Client: The target is shikimate kinase from Actinomycetota.

Target sequence: MSISTRPVMKVQPSASKSGLVVLVGVMGTGKSTVGFGIAHALHCSFIDLDAQIVKEAKCTVNEIFARGGEAEFRAVETDVLATVLDDACALIAQQTALSVVVATGGGAIISQTNRDRITSAADHVIWLDAHVDELVKRTSSSKTARPLLSNNPQQVLSALSGERAGLYEQVATAKIDTTGKQIDQVIDACLQILRQSEQQ

Starting minibinder: QKMTDQEFVYFVQDQLYKSIPEFNKNRAENNNPKEPSEKLIKVHEKMYKTMMKLMMNKDDEEIVEKSVKKLKKLFKEFEKLYEEDTQ

Consultant: Every structure and outcome here is computed, and none is measured.

Client: What do Y17V and Y48S do together?

Consultant: The variant ranks far worse than the start. On the binder's first helix, Tyr17 lies against target Phe36, His40 and Cys44; valine keeps Phe36 but trades the others for Ser45 and Phe46. On its second helix, Tyr48 covers target Phe36, Gly37 and His40, whereas serine reaches only His40, with a hydrogen bond. Losing aromatic surface probably hurts, though neither substitution is isolated.

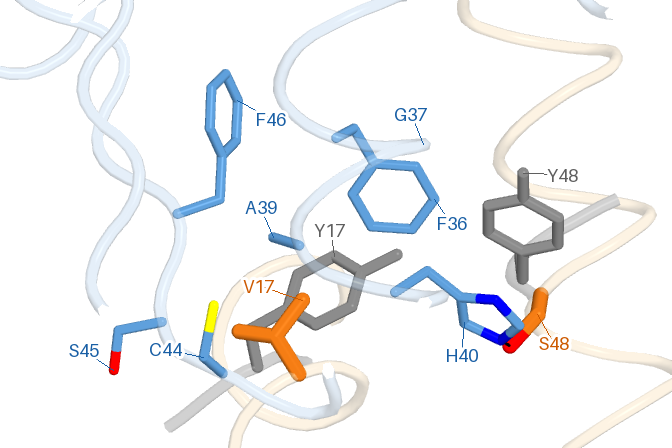
Y17V and Y48S near target Phe36, His40 and Cys44, with old side chains gray, new ones orange and target residues blue. Each close-up shows one of several predicted models, with close polar atoms joined by dashes; the text counts only contacts that most of the models share.

Client: And Y48N alone?

Consultant: It is predicted to diminish binding sharply. The binder cannot be placed reliably, so there are no new contacts to read. Presumably a small amide cannot replace the ring over target Phe36, Gly37 and His40.

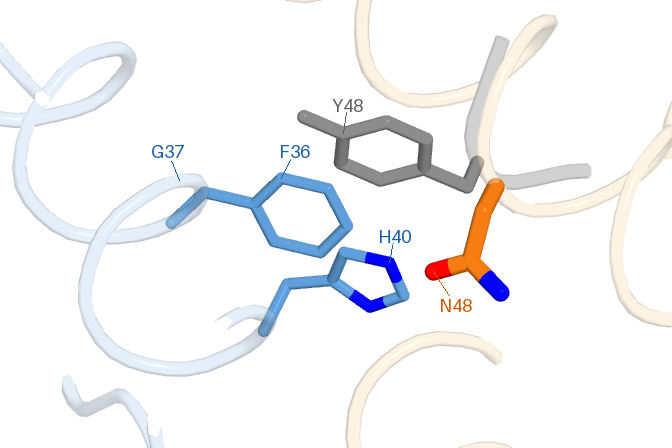
Y48N with target Phe36, Gly37 and His40.

Client: How about Y17N with N24R?

Consultant: This ranks better and becomes the incumbent. Binder Asn17 still touches target Phe36 and His40, adds Ala39, and hydrogen-bonds to His40 and the Cys44 backbone. The binder shifts, bringing its Lys18 to target Ser45 and its Pro21 to target His43. Binder position 24 makes no stable contact before or after, so the new hydrogen bonds seem the likelier explanation.

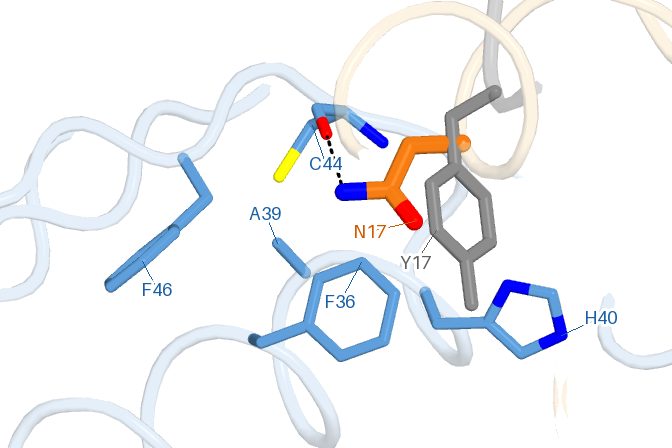
Y17N near target Phe36, His40 and Cys44, with the old binder overlaid on the new pose.

Client: What happens with N17Y, keeping Arg24?

Consultant: The predicted effect is negative. Tyrosine rests against target Cys44 and Ser45 without asparagine's hydrogen bonds, and binder Lys18 loses target Ser45. This isolates position 17 and suggests that a compact amide, able to pair with exposed backbone, suits it better than a ring.

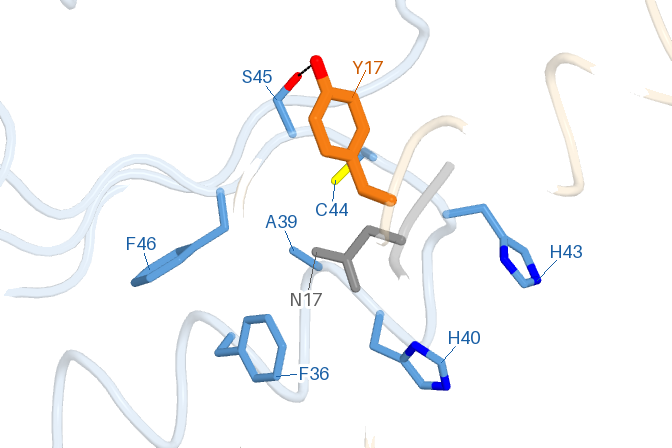
N17Y near target His40, Cys44 and Ser45.

Client: And Y48L with M52T?

Consultant: The pair is predicted to be strongly deleterious, and no trustworthy pose emerges. In the incumbent, binder Tyr48 meets target Phe36 and His40, while Met52, a helical turn along, meets target Thr33, Phe36 and Ile183. Both replacements are shorter and may leave that surface uncovered, but their effects cannot be separated.

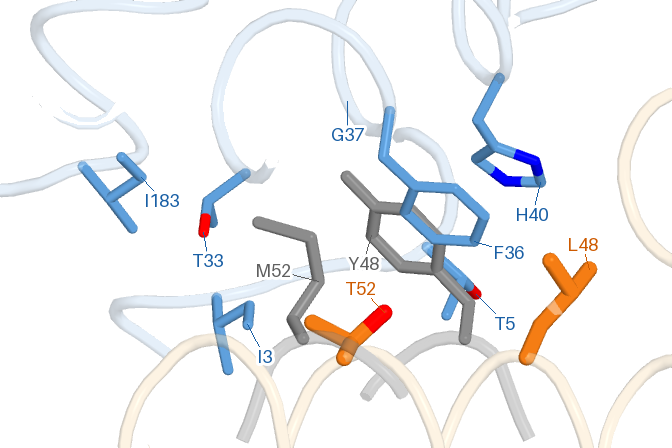
Y48L and M52T with target Thr33, Phe36, His40 and Ile183.

Client: What about R24G with Y48G?

Consultant: That ranks far below the incumbent. Binder Gly48 only grazes target Phe36 and His40, where tyrosine makes firm contact, and position 24 still has no steady partner. The missing ring is the likely cause, although glycine could also destabilize either helix.

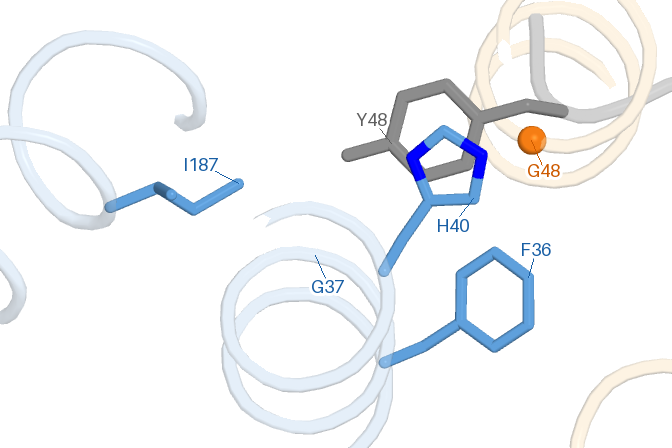
Y48G near target Phe36, Gly37 and His40.

Client: How does Y48R fare?

Consultant: It is much less likely to bind, by the model. Arginine keeps contact with target Phe36 and His40 and even hydrogen-bonds to the latter, so the local contacts hardly explain the drop. The pose moves, however, separating binder Met52 from target Ile183. I infer that tyrosine's ring seats the helix in a way a flexible, charged chain cannot.

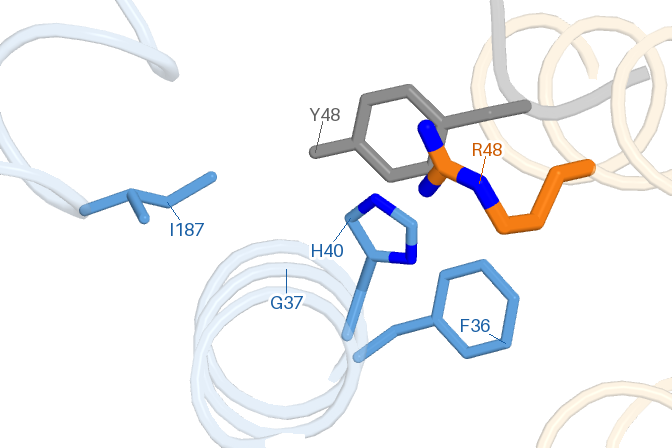
Y48R beside target Phe36 and His40.

Client: And Q13H with M51T?

Consultant: This variant ranks worse. Both binder positions keep touching target Phe36, and His13 adds target Phe46. But as the binder moves, its Leu16 leaves target Phe36 and its Met55 leaves target Thr33. Those losses may outweigh the gain, and either substitution could be responsible.

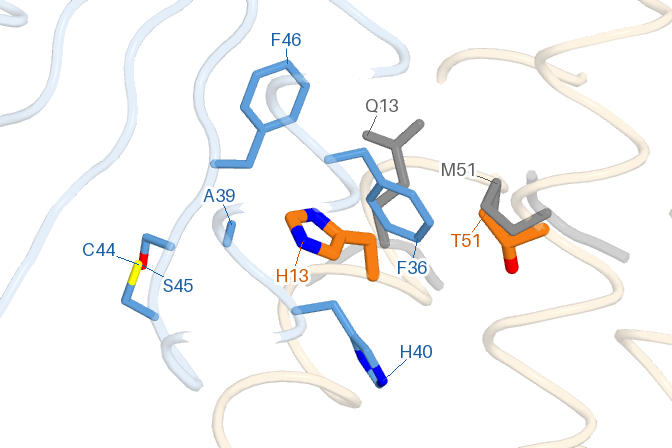
Q13H and M51T near target Phe36 and Phe46.

Client: What comes of P21L with D59Y?

Consultant: Together they are predicted to be neutral, so the incumbent stays. Binder Pro21 touches target His43, whereas leucine merely brushes target Ser45, Thr96 and Ala97. In a binder loop, Asp59 hydrogen-bonds to target Ser142 and Thr144; tyrosine holds only Ser142, bonding through backbone. Elsewhere, a salt bridge forms between binder Asp14 and target Lys55, while binder Gln13 loses target Phe36. Gains and losses may cancel.

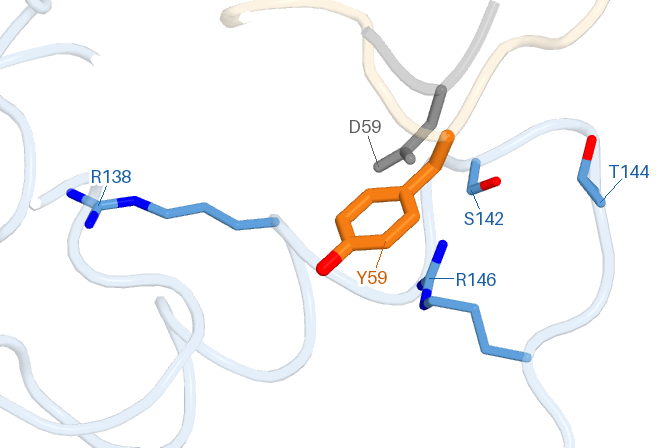
D59Y near target Ser142, Thr144 and Arg146.

Client: What does Q13I do?

Consultant: It is predicted to boost binding and is carried forward. Glutamine touches only target Phe36; isoleucine spans Phe36 and Phe46, and binder Tyr10 gains target Asp48. A branched hydrocarbon plausibly suits these two phenyl rings. Histidine also reaches both in the earlier pair, so reach alone does not guarantee a gain.

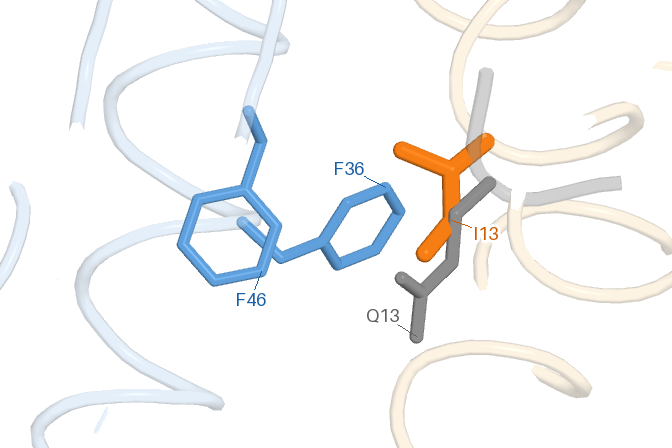
Q13I beside target Phe36 and Phe46.

Client: And P21I?

Consultant: The predicted effect is positive, giving a new incumbent. Binder position 21 moves from target His43 to Leu91 and Thr96. In the shifted pose, binder Ile20 gains target Cys44, and binder Asn17 gives up target His40 to touch Ser45 and hydrogen-bond to the Phe46 backbone. The benefit could come from hydrophobic contact, from relieving a helix of proline, or both. Leucine also removes the proline, but its effect is entangled with D59Y.

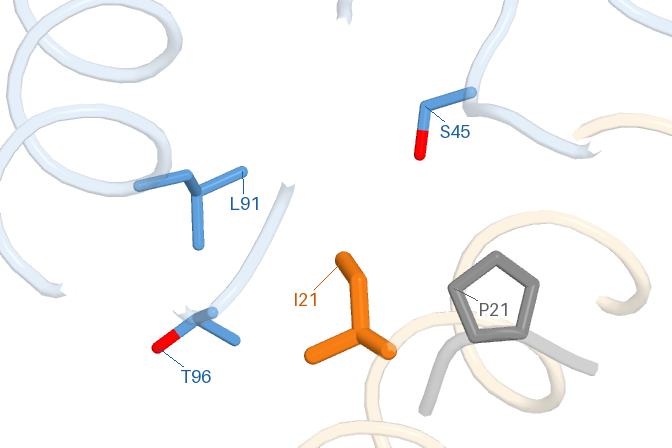
P21I near target Ser45, Leu91 and Thr96, with the old binder overlaid on the new pose.

Client: How about M56L?

Consultant: It ranks about level and is not kept. Binder Met56 lies against target Ile183; leucine preserves that and adds target Thr33. Either hydrophobic side chain seems adequate here.

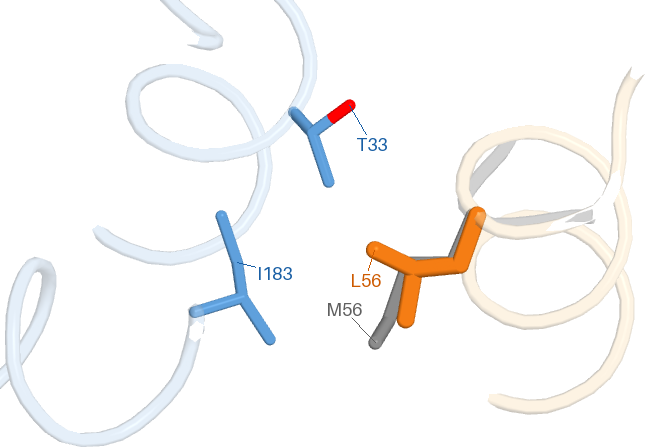
M56L beside target Thr33 and Ile183.

Client: What about I20Y with M55Y?

Consultant: Predicted binding is essentially unchanged, and the incumbent stands. Binder Tyr20 retains isoleucine's contacts with target His43 and Cys44 and extends to Val8 and Met9. Binder Tyr55 covers target Ser32, Thr33 and Phe36, just as methionine does. There appears to be room for rings, but the added contact brings no evident advantage.

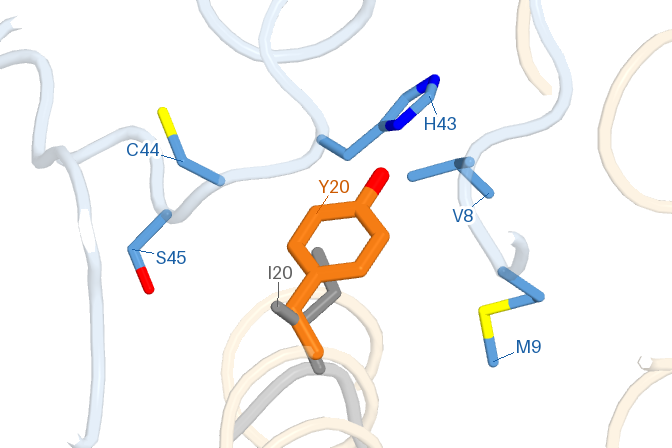
I20Y among target Val8, Met9, His43 and Cys44.

Client: And I13W with N17D?

Consultant: The predicted effect is strongly negative. Binder Trp13 touches target Phe36 and Phe46, as isoleucine does. Binder Asp17 hydrogen-bonds to target Ser45 but loses asparagine's bond to the Phe46 backbone, and binder Ile20 and Ile21 lose target Cys44 and Thr96, respectively. Aspartate lacks the amide's hydrogen-bond donor, and tryptophan may be too bulky; either could account for the result.

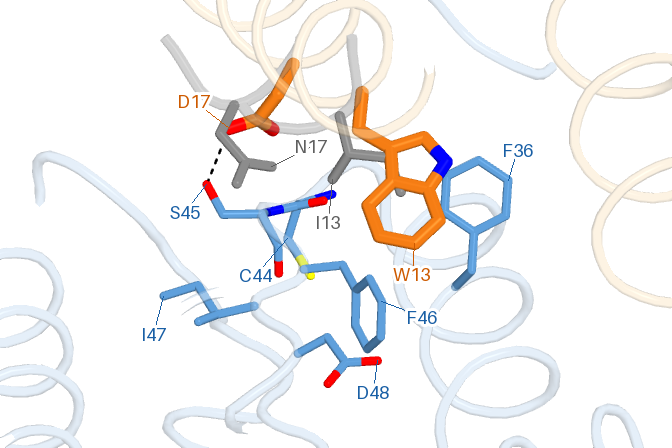
I13W and N17D near target Phe36, Ser45 and Phe46.

Client: What do D14E and H44E do?

Consultant: They are predicted to be beneficial, and both are kept. Binder Glu14 maintains aspartate's salt bridge to target Lys55. Binder His44 only skims target His40, and glutamate there has no lasting contact. Binder Arg24 gains target Ala97, but the contacts explain little. Glutamate's greater helix propensity might contribute at either position.

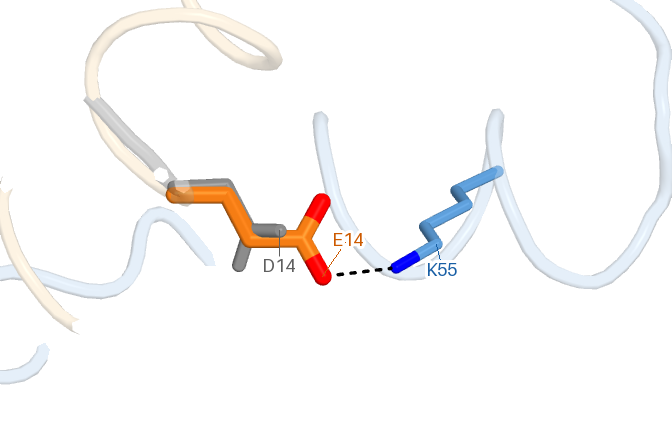
D14E beside target Lys55.

Client: Which design comes out best overall?

Consultant: That last variant, carrying Q13I, D14E, Y17N, P21I, N24R and H44E. It ranks far better than the start, with a confidently predicted interface.

Final sequence: QKMTDQEFVYFVIEQLNKSIIEFRKNRAENNNPKEPSEKLIKVEEKMYKTMMKLMMNKDDEEIVEKSVKKLKKLFKEFEKLYEEDTQ

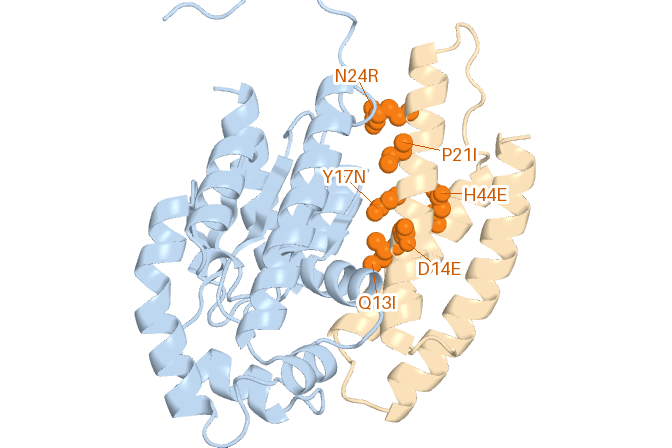
The final complex, with the target pale blue, the binder pale orange and side chains that differ from the start as orange spheres.

Client: So what does this target want from a binder?

Consultant: The predictions favor a nonpolar cluster around target Phe36, built from binder Ile13, Tyr48, Met51, Met52 and Met55. Tyr48, which also covers target Gly37 and His40, looks least replaceable: every variant changing it ranks far worse, including asparagine and arginine on their own. Position 13 favors a medium-sized hydrophobic side chain that also reaches target Phe46, and position 17 a neutral amide that hydrogen-bonds to target backbone. Isoleucine is preferred to proline at binder position 21, although it has no steady contact in the final complex.

Around that core, the favored design pairs binder Glu14 with target Lys55, binder Glu45 with target His40, binder Arg24 with the target loop from Thr96 to Leu98, and binder Asp59 with target Ser142 and Lys143. Binder positions 20, 55 and 56 tolerate the hydrophobic or aromatic alternatives tried. The predictions argue against replacing Tyr48, restoring tyrosine at 17, or combining Trp13 with Asp17 or His13 with Thr51, and they do not reward extra contacts for their own sake.